# Mutating a nanobody against mitochondrial ribosomal protein S34

The surface covered by this nanobody on mitochondrial ribosomal protein S34 of Chloropicon roscoffensis combines a helical stretch, strands and neighbouring loops, with nonpolar side chains set among charged and polar ones.

Target sequence: MAAPLKQGVKLFEIVKKLPGLGIGRTVTRVTWPSDSYWRIVDVKPKVDGNSGKIWGYKVWKGEKQTSDHCKVFGSAKKVWTLLPKDAHPEKL

Starting nanobody: QVQLVESGGGLVQPRGSLRLSCAASGFLVEGFFISWYRQAPGKEREMVSTIVVALDIINYSDSVKGRFTISRDNAKNTVYLHMNSLKPEDTAVYYCNAIFRFGRPWGQGTQVTVSS

Predicted complex (target, then binder):
Amino acid sequence: MAAPLKQGVKLFEIVKKLPGLGIGRTVTRVTWPSDSYWRIVDVKPKVDGNSGKIWGYKVWKGEKQTSDHCKVFGSAKKVWTLLPKDAHPEKL
Amino acid sequence: QVQLVESGGGLVQPRGSLRLSCAASGFLVEGFFISWYRQAPGKEREMVSTIVVALDIINYSDSVKGRFTISRDNAKNTVYLHMNSLKPEDTAVYYCNAIFRFGRPWGQGTQVTVSS
């Protein structure tokens, strides 16, 4: 099972459908290794509501990459998916 | 233990239909990104369809768009792939998968064979 997924959605397709534009939620790219994601801190949509700027902080393999939030690059690529709130299966 | 179990495969005539099921245990599908893949002999696994279940954000590969439909039933904790207008090139083992923060469970898949 070595073939990675090559599809996801644009990041704004996710955040525009979430309460509070997804602030506080986590997103990841379909091809990223485990425990690697962005936590969304702020979202500034353009007038059309379908694009804009997103800031968050990045966790890579369980390690927070900065103490401050920064701009999420690549938000327009169709590579993103939403992680569940409390995305650990033993909490079900 | 978290598990995904695929079922509903079989032998079908061209232009026929099948419904595949991806039943989850140990977690609720409603919170997850669920994908269907397929792998034909000698070929790389390819993504067929995806759903962000909580938001009903759905995508299809170009090869199945218009013929396959992904859906869910949260009460049965199951995601479905409705396959219509089947062709011999749809013959493959079909897998479903979910993306967790800490891993990606895989099932054994279900065989779909479209006779020529």

Numbering runs sequentially along each chain and follows no antibody scheme. Every structure was predicted and every outcome came from computing the quality of its interface, with nothing measured. Each trial altered the working design, the best variant up to that point.

1. Ile57Leu changed CDR2 of the starting nanobody, which had no reliable pose from which to read contacts. The model suggested that the mutation left affinity higher than before, and it was kept. Leu57 rested on the target's helical Ile14 and Lys17. Moving the side chain's branch away from the backbone may have improved its fit there.

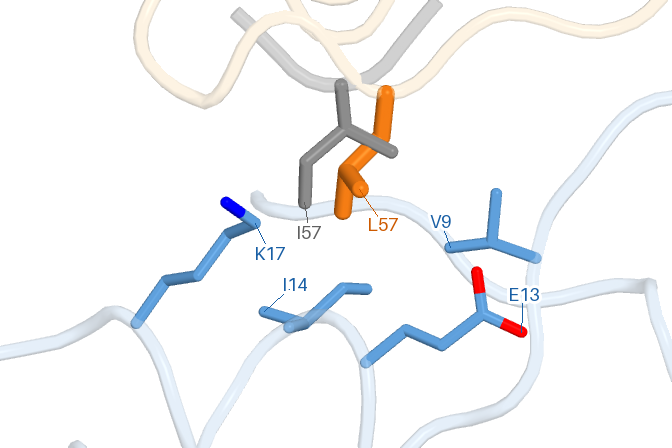
Ile57Leu, with the old side chain in gray, the new one in orange, and target Val9, Glu13, Ile14 and Lys17 in blue. Throughout, dashed lines are the polar contacts of just the one model drawn; the text counts only contacts that most of the models share.

2. Phe33Glu replaced a CDR1 ring that lay against target Val30 and Thr81. The variant showed a large loss in predicted affinity and was dropped. It could no longer be placed reliably on the target, probably because burying a charge against this largely nonpolar patch was costly.

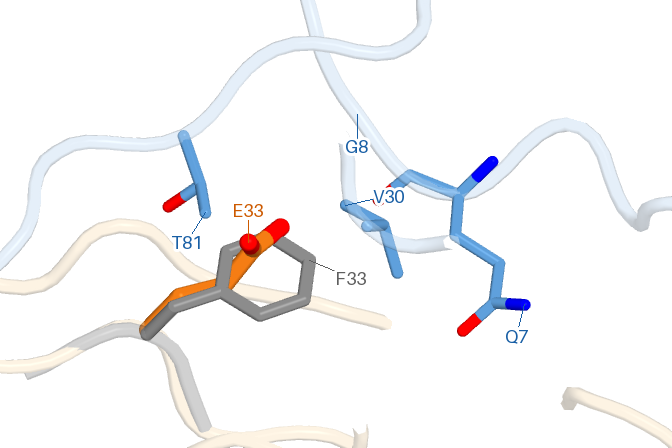
Phe33Glu laid onto the earlier design's pose, beside target Gln7, Gly8, Val30 and Thr81.

3. Ala54Glu and Leu55Ile in CDR2 came together with Gly103Arg in CDR3. Ala54 had no consistent partner, Leu55 leaned on target Ile14 and Lys17, and Gly103 grazed target Ser34. With these mutations the modelled complex strengthened greatly, and all three were carried forward. Glu54 formed a salt bridge with target Arg25, Ile55 kept the helix contacts, and Arg103 only brushed target Ser34 and Leu92. Binder Val52 also settled against target Leu82. The salt bridge was a plausible contributor, but no variant isolated it.

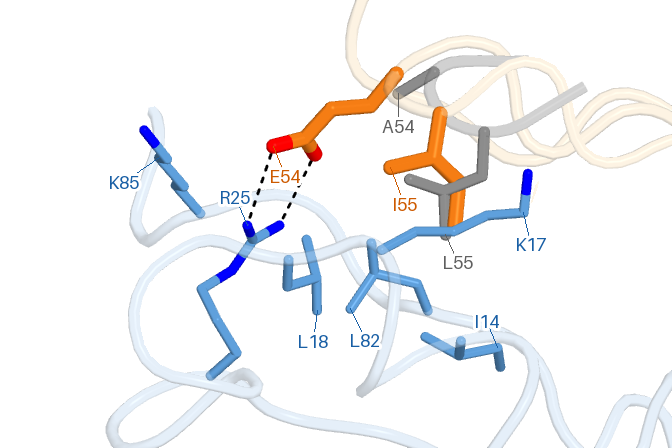
Leu55Ile and Ala54Glu among target Ile14, Lys17, Leu18, Arg25 and Leu82.

4. Val52Leu lengthened a CDR2 side chain resting on target Leu82. It was a setback for predicted binding, so valine stayed. Leu52 reached target Ile14 as well, but the pose shifted, and binder Arg101 lost its backbone hydrogen bond and salt bridge to target Asp35 and its packing on target Tyr37. Extra bulk under CDR2 apparently levered CDR3 out of place.

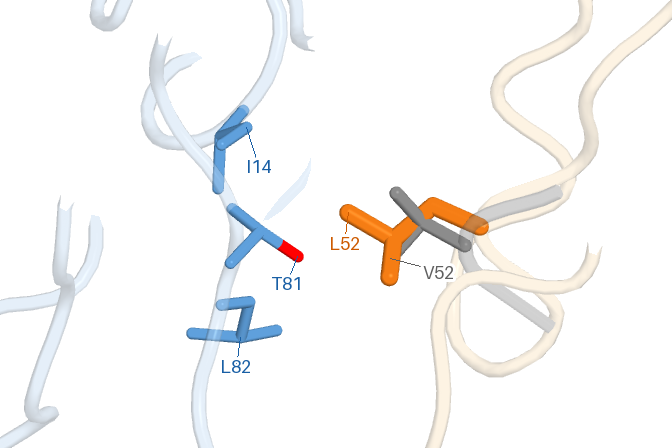
Val52Leu with target Ile14, Thr81 and Leu82.

5. Asn59Lys put a positive charge at a CDR2 position that skimmed target Gly8. The model put affinity far lower than before, and the mutation was discarded. Lys59 lay along target Gln7 and Val9 and made a salt bridge with target Glu13. These seemingly favorable contacts did not explain the loss.

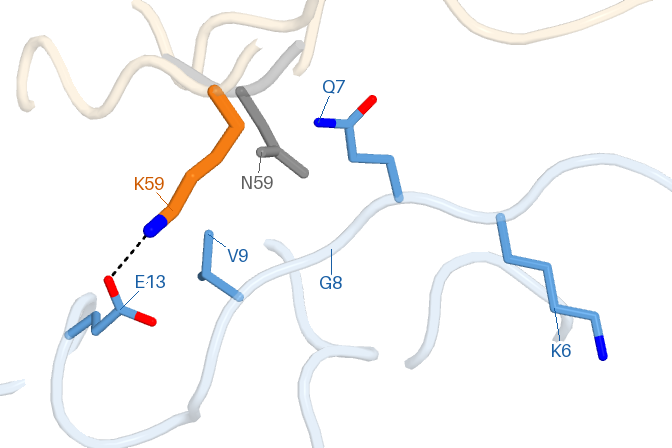
Asn59Lys near target Gln7, Gly8, Val9 and Glu13.

6. Ile99Pro altered a CDR3 residue that pressed against target Val30. The computed result was a loss in affinity, and isoleucine remained. Pro99 scarcely reached that valine, and the pose moved. Although binder Tyr37 gained a hydrogen bond to target Gln7, binder Val52 left target Leu82 and binder Arg101 lost its bonds to target Asp35. Proline's short, constrained ring probably both reduced packing and reshaped the loop.

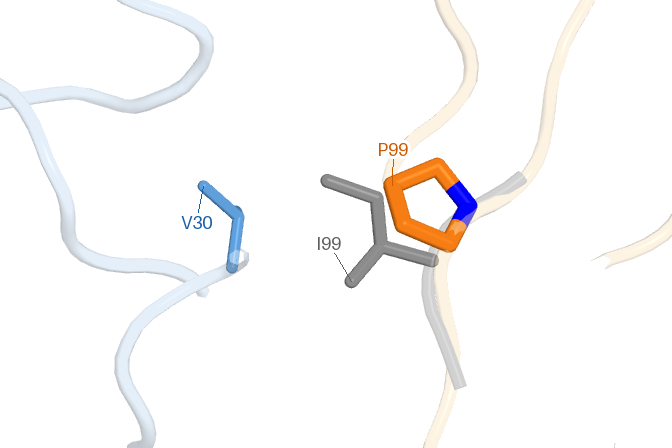
Ile99Pro beside target Val30, with the old binder laid onto the new pose.

7. Phe32Tyr added a hydroxyl to a CDR1 ring lying on target Pro84. The modelled complex held about as well as before, and the working design was unchanged. Tyr32 met the same proline, suggesting that the shared ring made the contact and the hydroxyl added little.

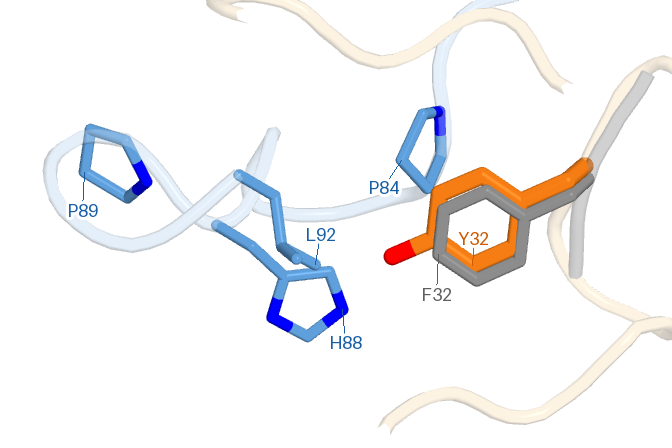
Phe32Tyr with target Pro84, His88, Pro89 and Leu92.

8. Phe100Leu replaced a CDR3 aromatic residue that sat against target Glu90. It improved predicted binding and joined the working design. Leu100 kept that contact, while binder Phe33 gained packing on target Gly8 and binder Glu54 on target Leu82. The smaller side chain may have let the other loops settle closer.

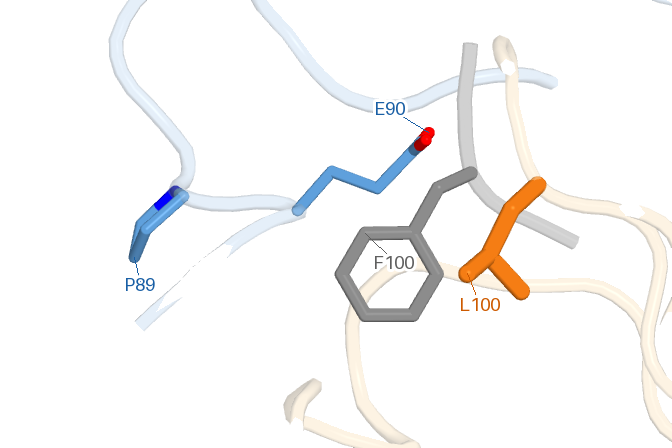
Phe100Leu next to target Pro89 and Glu90.

9. Val52Leu was tried again on the updated design, where valine still touched target Leu82. The model indicated far lower affinity, and the mutation was rejected. Leu52 again added contact with target Ile14, and binder Arg101 again lost its bonds to target Asp35. Binder Glu54 also came off target Leu82. The repetition supported the idea that this position had little room to spare.

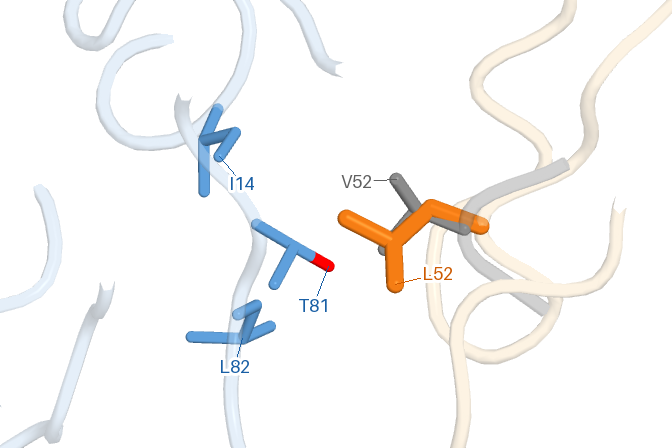
Val52Leu in the updated design, beside target Ile14, Thr81 and Leu82.

10. Arg101Gln removed a CDR3 charge. Arginine held target Asp35 through a salt bridge and a hydrogen bond between backbones, and also hydrogen-bonded to target Tyr37 and Glu90. The variant showed essentially no change in predicted affinity and was not adopted. Gln101 lost the other partners but kept the backbone pairing with Asp35, with a hydrogen bond replacing the salt bridge. That pairing, broken in trials 4, 6 and 9, thus seemed more important than the charge.

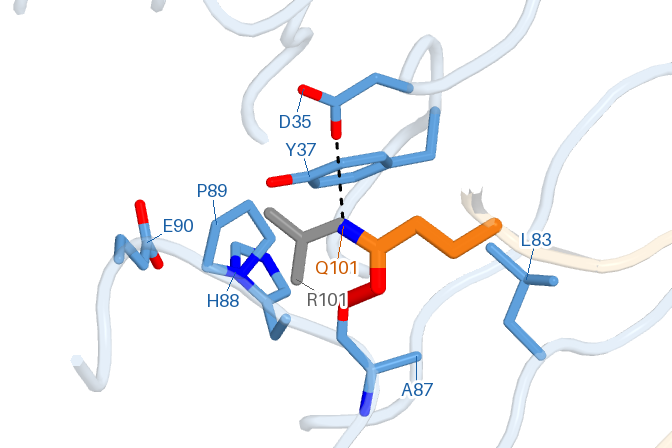
Arg101Gln with target Asp35, Tyr37, Leu83 and Glu90.

11. Gly26Asp introduced an acid where CDR1 lightly touched target Glu90, Lys91 and Leu92. The predicted complex stayed about as strong, and glycine was retained. Asp26 only grazed Lys91, and binder Arg101 lost its hydrogen bond to target Tyr37. Position 26 was probably too peripheral to matter much.

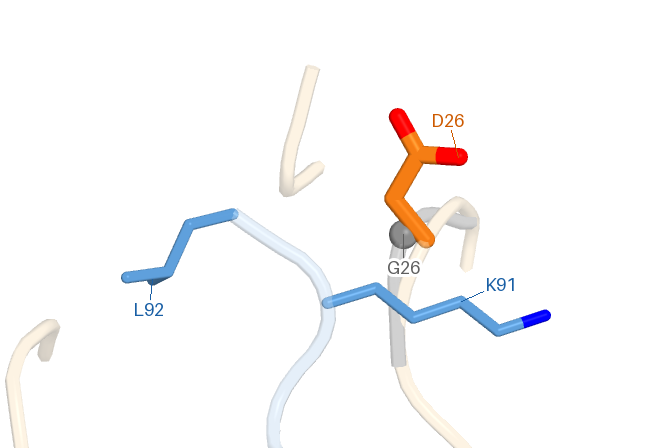
Gly26Asp near target Lys91 and Leu92.

12. Phe33Leu trimmed the CDR1 side chain that now contacted target Gly8, Val30 and Thr81. It was an improvement for computed binding and was carried forward. Leu33 nestled against target Gln7 and Thr81, binder Ser35 and Tyr37 gained hydrogen bonds to that glutamine, and binder Met47 reached target Leu5. CDR3 lost hydrogen bonds to target Ser34 and Tyr37. Removing the ring without adding a charge may have made room for the target's N-terminal loop.

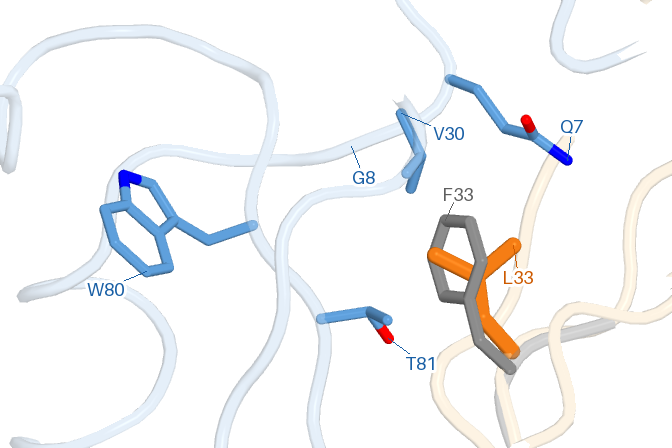
Phe33Leu among target Gln7, Gly8, Val30, Trp80 and Thr81.

13. Phe32Tyr was revisited with the ring now resting on target Leu83 and Pro84. The model left affinity roughly where it was, so phenylalanine stayed. Tyr32 added contact with target His88 and Glu90, including a hydrogen bond to the latter. That bond may merely have replaced bonds to water.

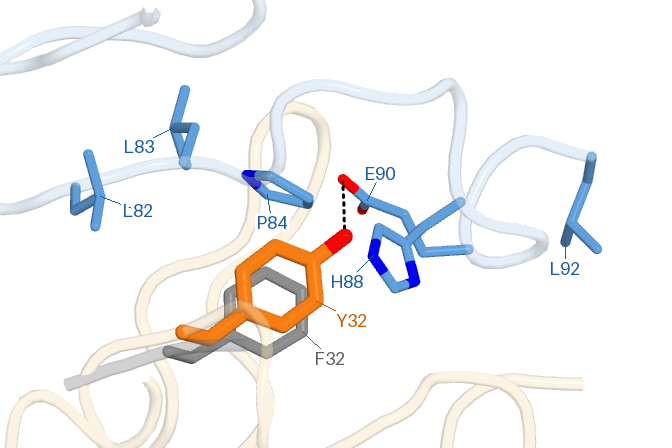
Phe32Tyr alongside target Leu83, Pro84, His88 and Glu90.

14. Ser35Asp replaced a CDR1 hydroxyl that hydrogen-bonded to target Gln7. The variant suffered a large loss in predicted affinity and was set aside. The new aspartate hardly met Gln7, which also lost its packing with binder Leu33 and its hydrogen bond with binder Tyr37. Binder Arg104 ended up near the like charge of target Lys6. A carboxylate probably disrupted the whole arrangement around the glutamine.

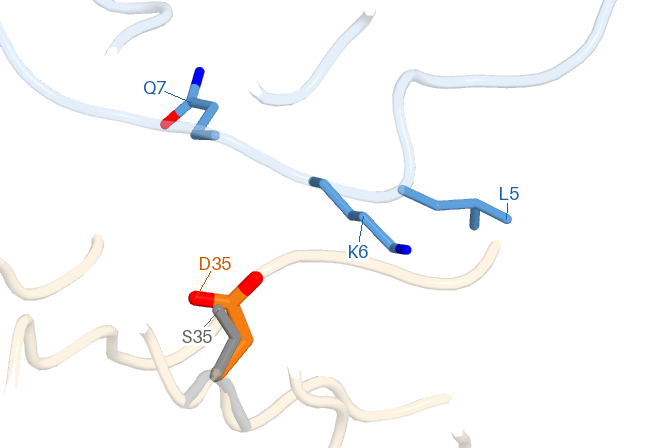
Ser35Asp with target Leu5, Lys6 and Gln7.

15. Leu33Gly removed the side chain lying against target Gln7 and Thr81. The modelled complex remained about as stable, and leucine was kept. Gly33 made only faint contact with target Thr81 and Leu82, and binder Ser35 lost its bond to Gln7. However, binder Thr50 and Asn59 engaged target Gly8, and binder Phe102 regained a backbone hydrogen bond to target Ser34. These gains may have offset the losses, making bulk here dispensable.

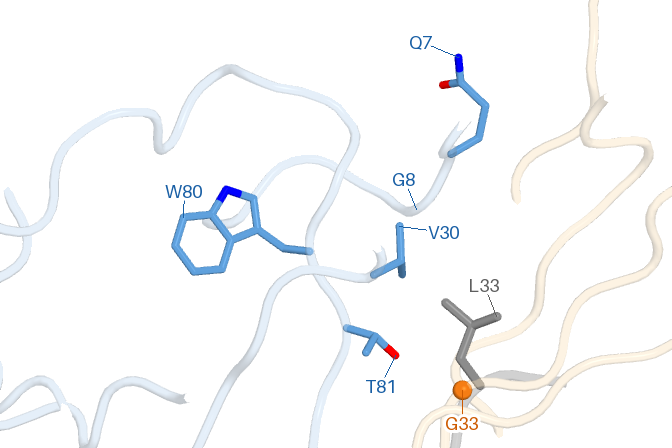
Leu33Gly amid target Gln7, Gly8, Val30, Trp80 and Thr81.

16. Ile55Leu restored the original CDR2 residue where isoleucine touched target Ile14, Lys17 and Leu18. It was a neutral change for predicted binding and was not taken up. Leu55 covered the same residues plus target Leu82. Either isomer seemed to suit the helix, hinting that the gain in trial 3 owed more to the other mutations.

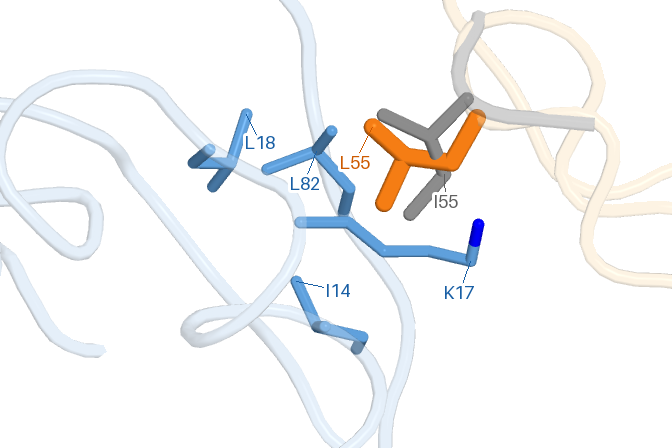
Ile55Leu against target Ile14, Lys17, Leu18 and Leu82.

The best design overall emerged from trial 12 and carried Phe33Leu, Ala54Glu, Leu55Ile, Ile57Leu, Phe100Leu and Gly103Arg. Its interface was modelled with confidence, and its predicted binding was far better than that of the start.

Final sequence: QVQLVESGGGLVQPRGSLRLSCAASGFLVEGFLISWYRQAPGKEREMVSTIVVEIDLINYSDSVKGRFTISRDNAKNTVYLHMNSLKPEDTAVYYCNAILRFRRPWGQGTQVTVSS

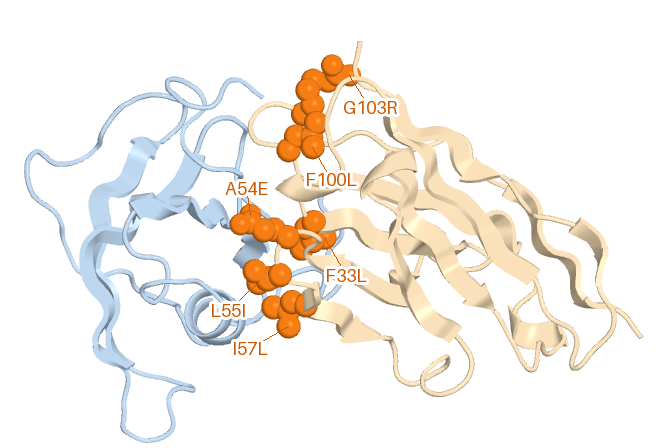
The final complex, with the target in pale blue, the binder in pale orange, and side chains that differ from the start as orange spheres.

In CDR2, the predictions favored aliphatic side chains against the target's helix: leucine at 57 and either isoleucine or leucine at 55. They also favored a compact valine at 52. Glu54 paired with target Arg25, though its separate worth was untested. Around target Gln7, they favored uncharged binder residues, with Ser35, Tyr37 and Asn97 supplying hydrogen bonds, Met47 and Thr50 packing alongside, and something smaller than phenylalanine at 33. Either phenylalanine or tyrosine at 32 suited target Pro84.

In CDR3, the predictions favored Ile99 on target Val30, leucine at 100, and arginine or glutamine at 101 with its backbone paired to target Asp35. Binder Arg104, never varied, hydrogen-bonded to the backbone of target Arg29, Val30 and Trp32. The changes to avoid in the binder were glutamate at 33, aspartate at 35, leucine at 52, lysine at 59 and proline at 99, even where they offered new contacts.